# Changing a minibinder against an SbsA Ig-like domain

The starting design is an 85-residue minibinder that rests one helix and a neighbouring loop on its target, an SbsA Ig-like domain-containing protein from a Chloroflexota bacterium. The sequence shown may be just one domain of that protein.

Target: MLLGHGPTVLSFDVVPTAPGYQVRVKFDADLRPETVTTDTIKVRDSDGKLVISQIAFDPDNHTATLTLTLRPGSTYQLVVTTGVTDVNGVTMADEYHASLVISG

Starting design: RSPLEEEGPGDFDIEEIESDPNWVAYENMSKEQREALVEQAAEALDVDEDELKDAEMYVNFAPGEPPVLLLRRDDGEWYLFRFVQ

Predicted starting complex, target first:
Amino acid sequence: MLLGHGPTVLSFDVVPTAPGYQVRVKFDADLRPETVTTDTIKVRDSDGKLVISQIAFDPDNHTATLTLTLRPGSTYQLVVTTGVTDVNGVTMADEYHASLVISG
Amino acid sequence: RSPLEEEGPGDFDIEEIESDPNWVAYENMSKEQREALVEQAAEALDVDEDELKDAEMYVNFAPGEPPVLLLRRDDGEWYLFRFVQ
């Protein structure tokens, strides 16, 4: 990560919260909170269909948390779009994609 | 498998729902989320999506509880669903 470039995803994890899950996405920069939404950070199932979620943002830890229901034993795709924007107005350079493999 | 499972009838106070920030009204959801919700609700009710275009819908992801959908159809009846997968 170079100074002056847009934010990047530093890490993510999936936390069981019986009966659901949380997907936590950590960024390497301070983000504009209004750009952290279910339009800019989302999860799709294996058919490409959107998983309904709510999102909360912790600016102090640069962490977005999605609350959603995921099926054990299934694989999903995390998508972080270039709409995510740092406090300086610089967007992500590329979409971030990662597989979420939910243990069964 | 449907991602929504009907919980059955209940008494709901729309003023409490509309004033509670944990309840998100359908019109305040993103476009893609609204489309997904209608598809899932129609599947759970076994109706066409166009029967739900004017339905009132609210979603609640309260911490520590399973997410739910509250739906009111044109007949004024409330339907409560739990998100399952």

All structures and outcomes here come from computation, and none has been measured in the laboratory.

On the binder's second helix, E32 forms salt bridges with target K42 and R44, and E39 forms one with target K49. Binder E32, Q33 and A36 gather around target L50, while Q33 also reaches target T38, I52 and the backbone of S53. Just before the helix, binder S30 hydrogen bonds to target D39.

From a binder loop, F61 lies across target I52, S53, Q54, T67 and L68. At the binder's ends, F83 leans on target I52, Q85 meets target T69, and R1 sits near target R71. Each variant is made from, and compared with, the best design so far, called the parent.

## S2P+V84L

Binder S2, in the N-terminal loop, has no lasting contact with the target, and V84, near the C-terminus, only grazes target T69. With proline and leucine in their places, the variant comes out behind in the prediction and is dropped.

Neither new residue holds on to the target. A few contacts appear elsewhere, but binder F83 leaves target I52. Since the changes come together, neither can be blamed individually.

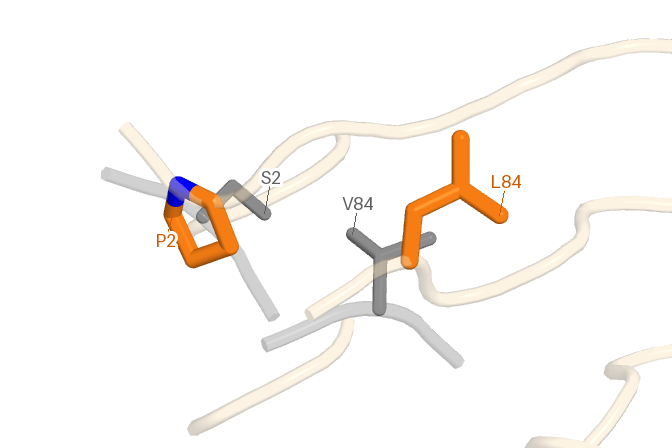
S2P+V84L, with the old binder laid onto the new pose; old side chains are gray, new ones orange and target residues blue, though none is near enough to draw here. Throughout, dashed lines are the polar contacts of just the one model drawn; the text goes by what most predictions agree on, which may be fewer bonds.

## E6D

E6, on the binder's first strand, does not engage the target. Shortening it to aspartate is predicted to diminish binding, so glutamate stays.

D6 makes no contact either, and binder P67 picks up target T69, which does not explain the result. Aspartate generally suits strands less well, so the cost may lie within the binder.

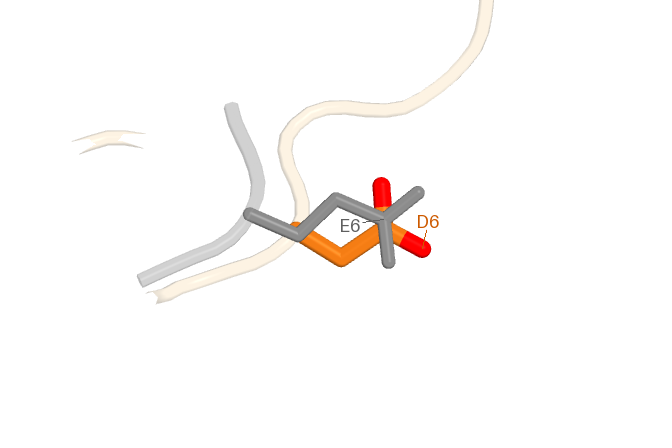
E6D, with no target residue close enough to show.

## M29I+Q40L

Binder M29, in the loop before the second helix, brushes target I52, and Q40, on that helix, lightly touches target L50 and I52. When they become isoleucine and leucine, the modelled interface deteriorates sharply, and the pair is discarded.

Neither replacement finds a steady partner, and binder A36 comes away from target L50. One or both changes may disturb how the helix is seated.

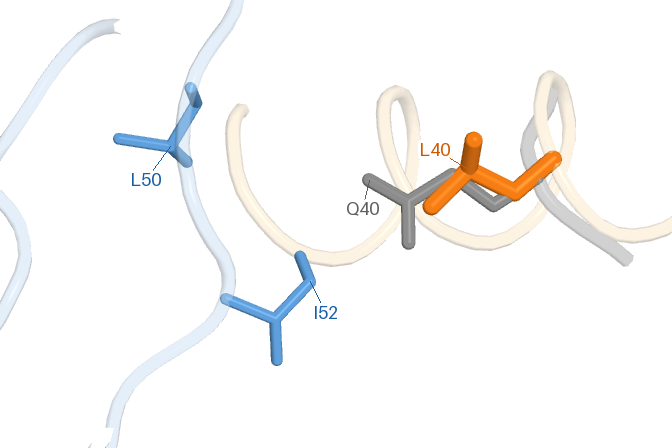
Q40L beside target L50 and I52.

## R1K+F61Y

Binder R1 sits near the like charge of target R71, and F61 covers target I52, S53, Q54, T67 and L68. With lysine at the first position and tyrosine in the loop, the design is more likely to bind, by the model, and becomes the parent.

The pose shifts. K1 has no steady contact, and Y61 keeps target I52, S53 and Q54. Binder P66 takes over target T67 and L68, and the backbone of binder G64 hydrogen bonds to target Q54. Meanwhile binder Q33 gives up its packing on target T38 and I52 and its bond to the S53 backbone. The new loop seating or reduced repulsion could be responsible, and this variant cannot separate them.

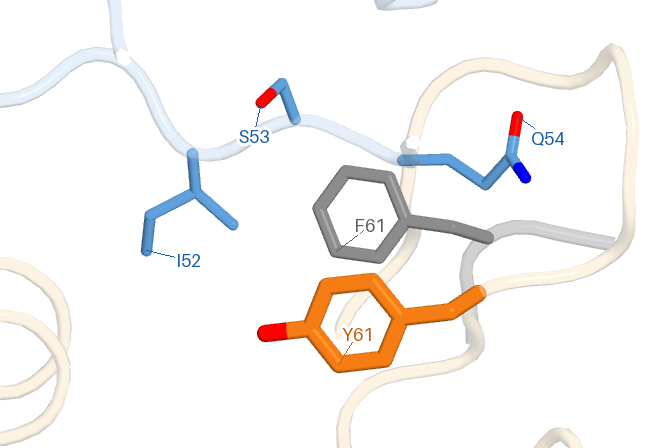
F61Y with target I52, S53 and Q54, the old binder laid onto the new pose.

## Y61F

Binder Y61 rests on target I52, S53 and Q54. Restoring phenylalanine while keeping K1 tests the hydroxyl alone. The variant comes out behind in the prediction, and tyrosine is retained.

F61 adds target T67, but the pose moves: binder G64 and P66 lose their new contacts, and binder Q33 returns to target I52 and S53. Tyrosine therefore seems to help by favoring the new loop arrangement, although no hydrogen bond from its hydroxyl to the target appears.

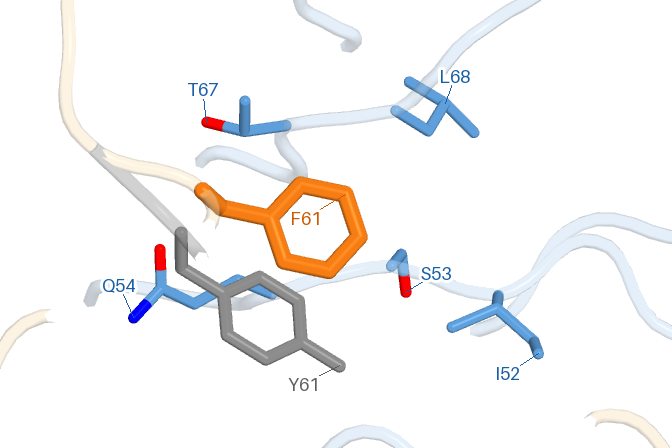
Y61F with target I52, S53, Q54, T67 and L68, the old binder laid onto the new pose.

## S2P

Binder S2, still without a steady target partner, now becomes proline on its own. By the model, this variant is far less likely to bind, and it is set aside.

The binder can no longer be placed with confidence. Contacts offer no explanation, though proline may restrict the backbone of the N-terminus unfavorably.

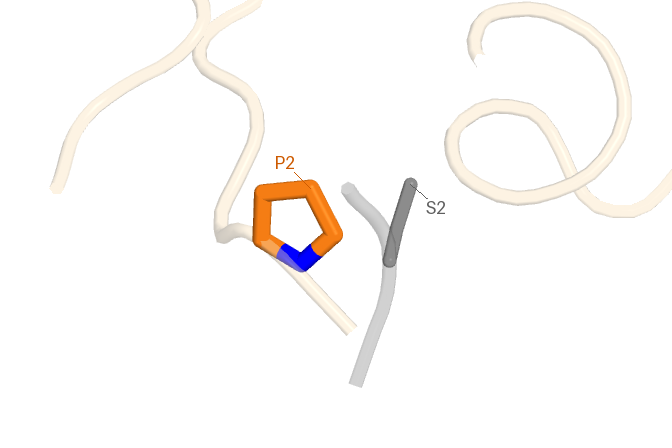
S2P laid onto the parent's pose, with no target residue within drawing range.

## G64S

Binder G64 hydrogen bonds through its backbone to Q54, on a target strand. Giving it a serine side chain is predicted to diminish binding greatly, so glycine remains.

S64 merely skims target T17, A18, P19, Q22 and T67, and the bond is gone. Binder P66 loses target T67, P67 loses target Q54, and Q85 loses target V51. The loop probably needs a backbone shape, or a closeness of approach, that glycine allows most easily.

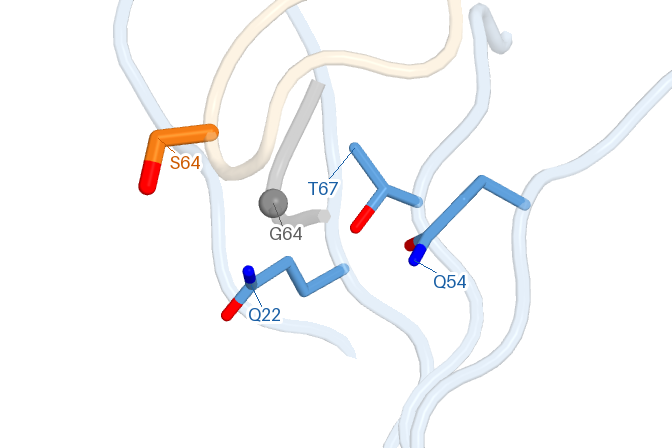
G64S near target Q22, Q54 and T67.

## Q85D

The binder's last residue, Q85, lies against target V51, T69 and L70. With aspartate there, the variant falls far behind in the prediction and is not kept.

The model finds no dependable placement for it. A short acid beside the chain's terminal carboxylate plausibly brings too much charge to a partly nonpolar surface.

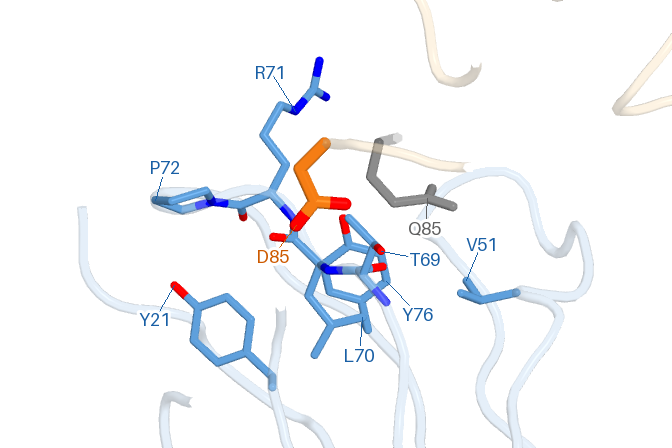
Q85D laid onto the parent's pose, among target residues including V51, T69, L70, R71 and Y76.

## V84L

Binder V84, which only just reaches target T69, now becomes leucine with no accompanying change. The modelled interface improves, and this variant is the new parent.

L84 hydrogen bonds to target R71 through its backbone. With no new side-chain packing evident, leucine probably helps by letting the tail lie differently. This also points to S2P as the liability in the earlier pair, although the parent was different then.

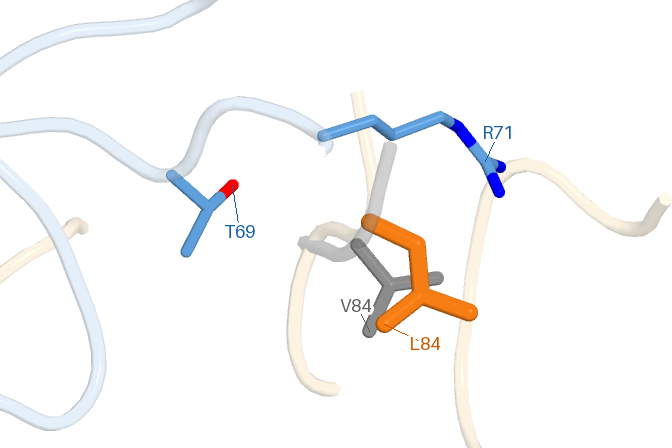
V84L next to target T69 and R71.

## Q85M

In this parent, binder Q85 touches target V51 and I52, hydrogen bonds to T69 and the I52 backbone, and bonds through its own backbone to target Y76. Exchanging it for methionine is predicted to boost binding, and the change is carried forward.

M85 keeps the bond to target Y76 and lies along target D45, K49 and V51, while binder Q33 leaves target L50. A flexible, nonpolar side chain apparently gains enough against the valine and the aliphatic parts of its charged neighbours to outweigh glutamine's hydrogen bonds. That reading also fits the result with aspartate.

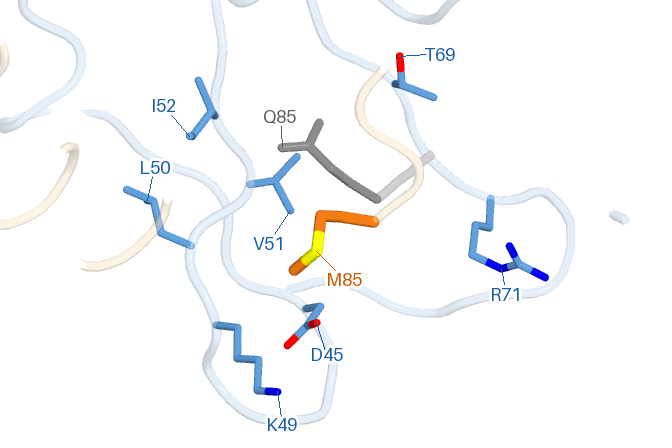
Q85M with target D45, K49, L50, V51, I52, T69 and R71.

## Y61F with L84 and M85 present

Binder Y61, now resting on target S53 and Q54, is again returned to phenylalanine. The modelled interface deteriorates markedly, and the parent stands.

F61 adds target I52, but the pose shifts and binder Q33 again settles on target I52 and S53. Hydrogen bonds from binder G64 to target Q54 and from binder Q40 to the target L50 backbone disappear. In both backgrounds, the ring touching more residues seems to matter less than how the whole binder sits.

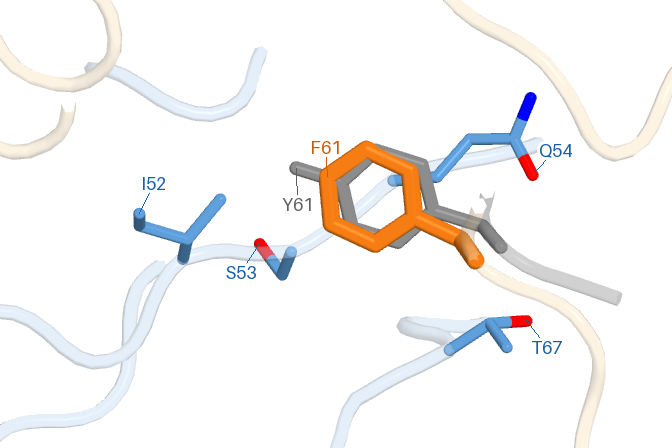
Y61F with target I52, S53, Q54 and T67, the old binder laid onto the new pose.

## P67A

Binder P67, in the same loop as Y61, presses on target I52, S53 and Q54. Alanine here makes the design much less likely to bind, by the model, so proline is kept.

A67 only brushes target T69. The binder moves, losing the same Q40 and G64 hydrogen bonds as well as the contact between its Y61 and target S53. Proline probably supplies both a packing surface and the stiffness that holds the loop in register.

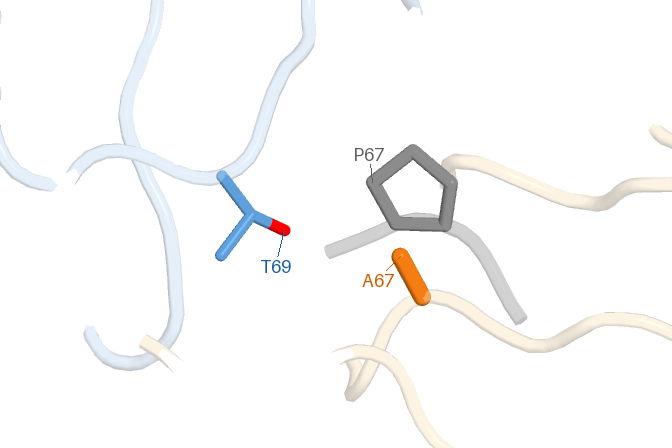
P67A near target T69, the old binder laid onto the new pose.

## A36R

A36, on the binder's second helix, sits against target L50. Replacing it with arginine leaves the variant well behind in the prediction, and it goes no further.

No reliable pose emerges. Arginine is likely too bulky for this close approach, and it would bring positive charge toward target K49.

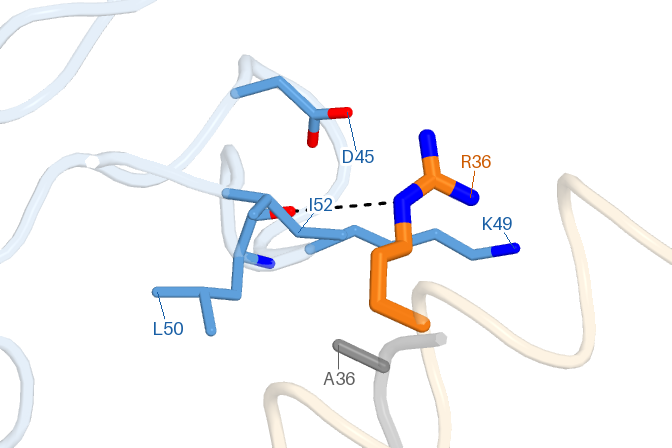
A36R with target D45, K49, L50 and I52.

## Y61T

Binder Y61, whose ring covers target S53 and Q54, becomes threonine. This is predicted to diminish binding severely, and tyrosine stays.

The model cannot settle on a complex. Threonine has a hydroxyl but lacks the ring's reach and surface. Taken with the phenylalanine variants, this suggests that the position needs both the ring and its polar tip.

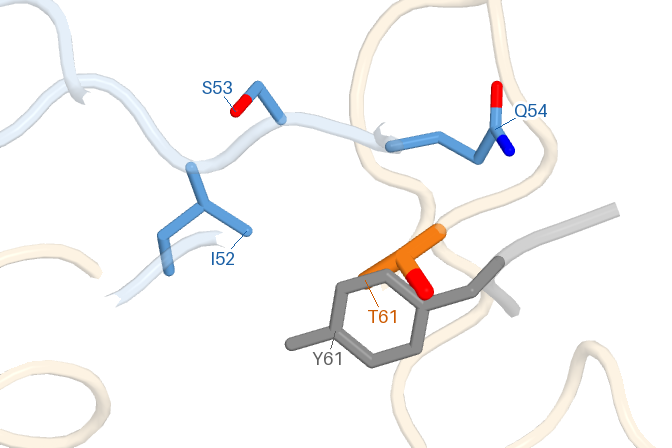
Y61T laid onto the parent's pose, with target I52, S53 and Q54.

## F83I

F83, on the binder's fifth strand, leans on target I52 and hydrogen bonds through its backbone to target T69. With isoleucine, the modelled interface deteriorates substantially, so the change is dropped.

I83 keeps the backbone bond but no longer packs against target I52. Binder P67 also loses target Q54, and M85 its bond to target Y76. The larger ring probably spans a gap that isoleucine cannot, steadying both loop and tail.

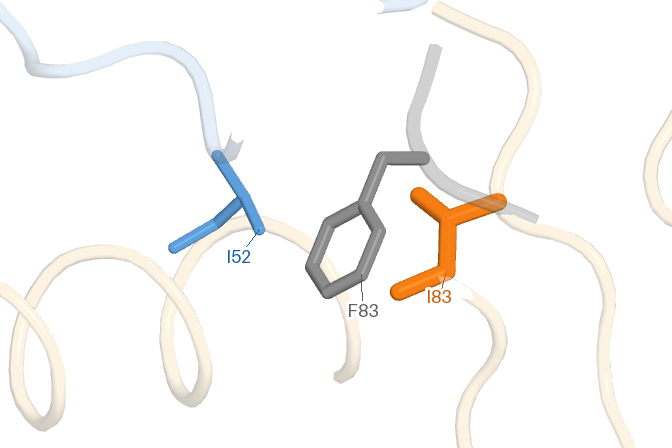
F83I beside target I52.

## R82W

R82, on the same binder strand, has no persistent target contact. Tryptophan there makes the variant less likely to bind, by the model, and arginine remains.

W82 finds no partner either. Binder Q33 gains target D39 and L50, while binder L37 loses target I52. These scattered differences do not clearly account for the result.

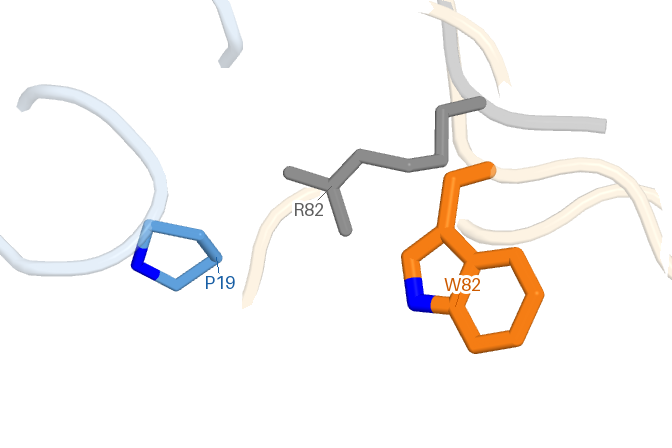
R82W near target P19.

## The resulting design

The best design overall carries R1K+F61Y+V84L+Q85M. It comes out far ahead of the start in the prediction, with a confidently modelled interface.

Final design: KSPLEEEGPGDFDIEEIESDPNWVAYENMSKEQREALVEQAAEALDVDEDELKDAEMYVNYAPGEPPVLLLRRDDGEWYLFRFLM

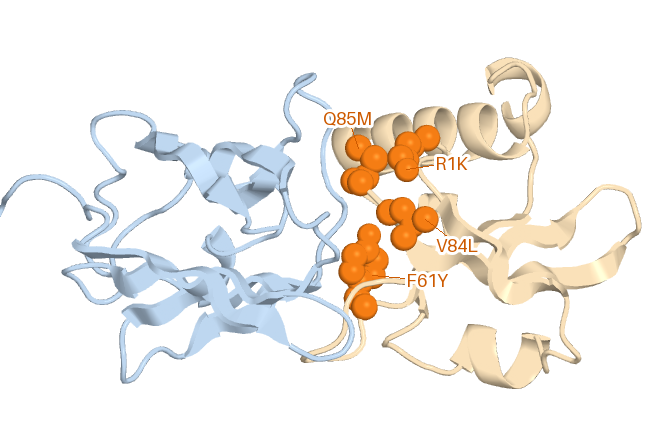
The final complex, with the target pale blue, the binder pale orange and the side chains that differ from the start as orange spheres.

## What this target wants from a binder

The predictions favor a binder that wraps the target stretch from K49 to Q54. On the helix, binder E32 and E39 supply acids for target K42, R44 and K49, a small A36 fits against target L50, and L37 covers target I52. Binder Q40 bonds to the target L50 backbone, and S30 to target D39.

In the binder loop, the model prefers tyrosine at 61 over target S53 and Q54, glycine at 64 for its backbone bond to Q54, and proline at 67 against I52, S53 and Q54. Binder P66 extends the contact to target P19, T67 and L68. At the tail, it favors phenylalanine at 83 against target I52, leucine at 84, and a flexible, nonpolar methionine at 85 beside target V51. Binder K1 ends up near target R71, but its own contribution is never isolated.

The predictions argue against a bulky cation at binder position 36, a short acid at 85, proline at 2, serine at 64, and smaller side chains at 61, 67 or 83. They also give no support to adding hydrophobic residues at positions with little hold on the target, as in M29I+Q40L and R82W.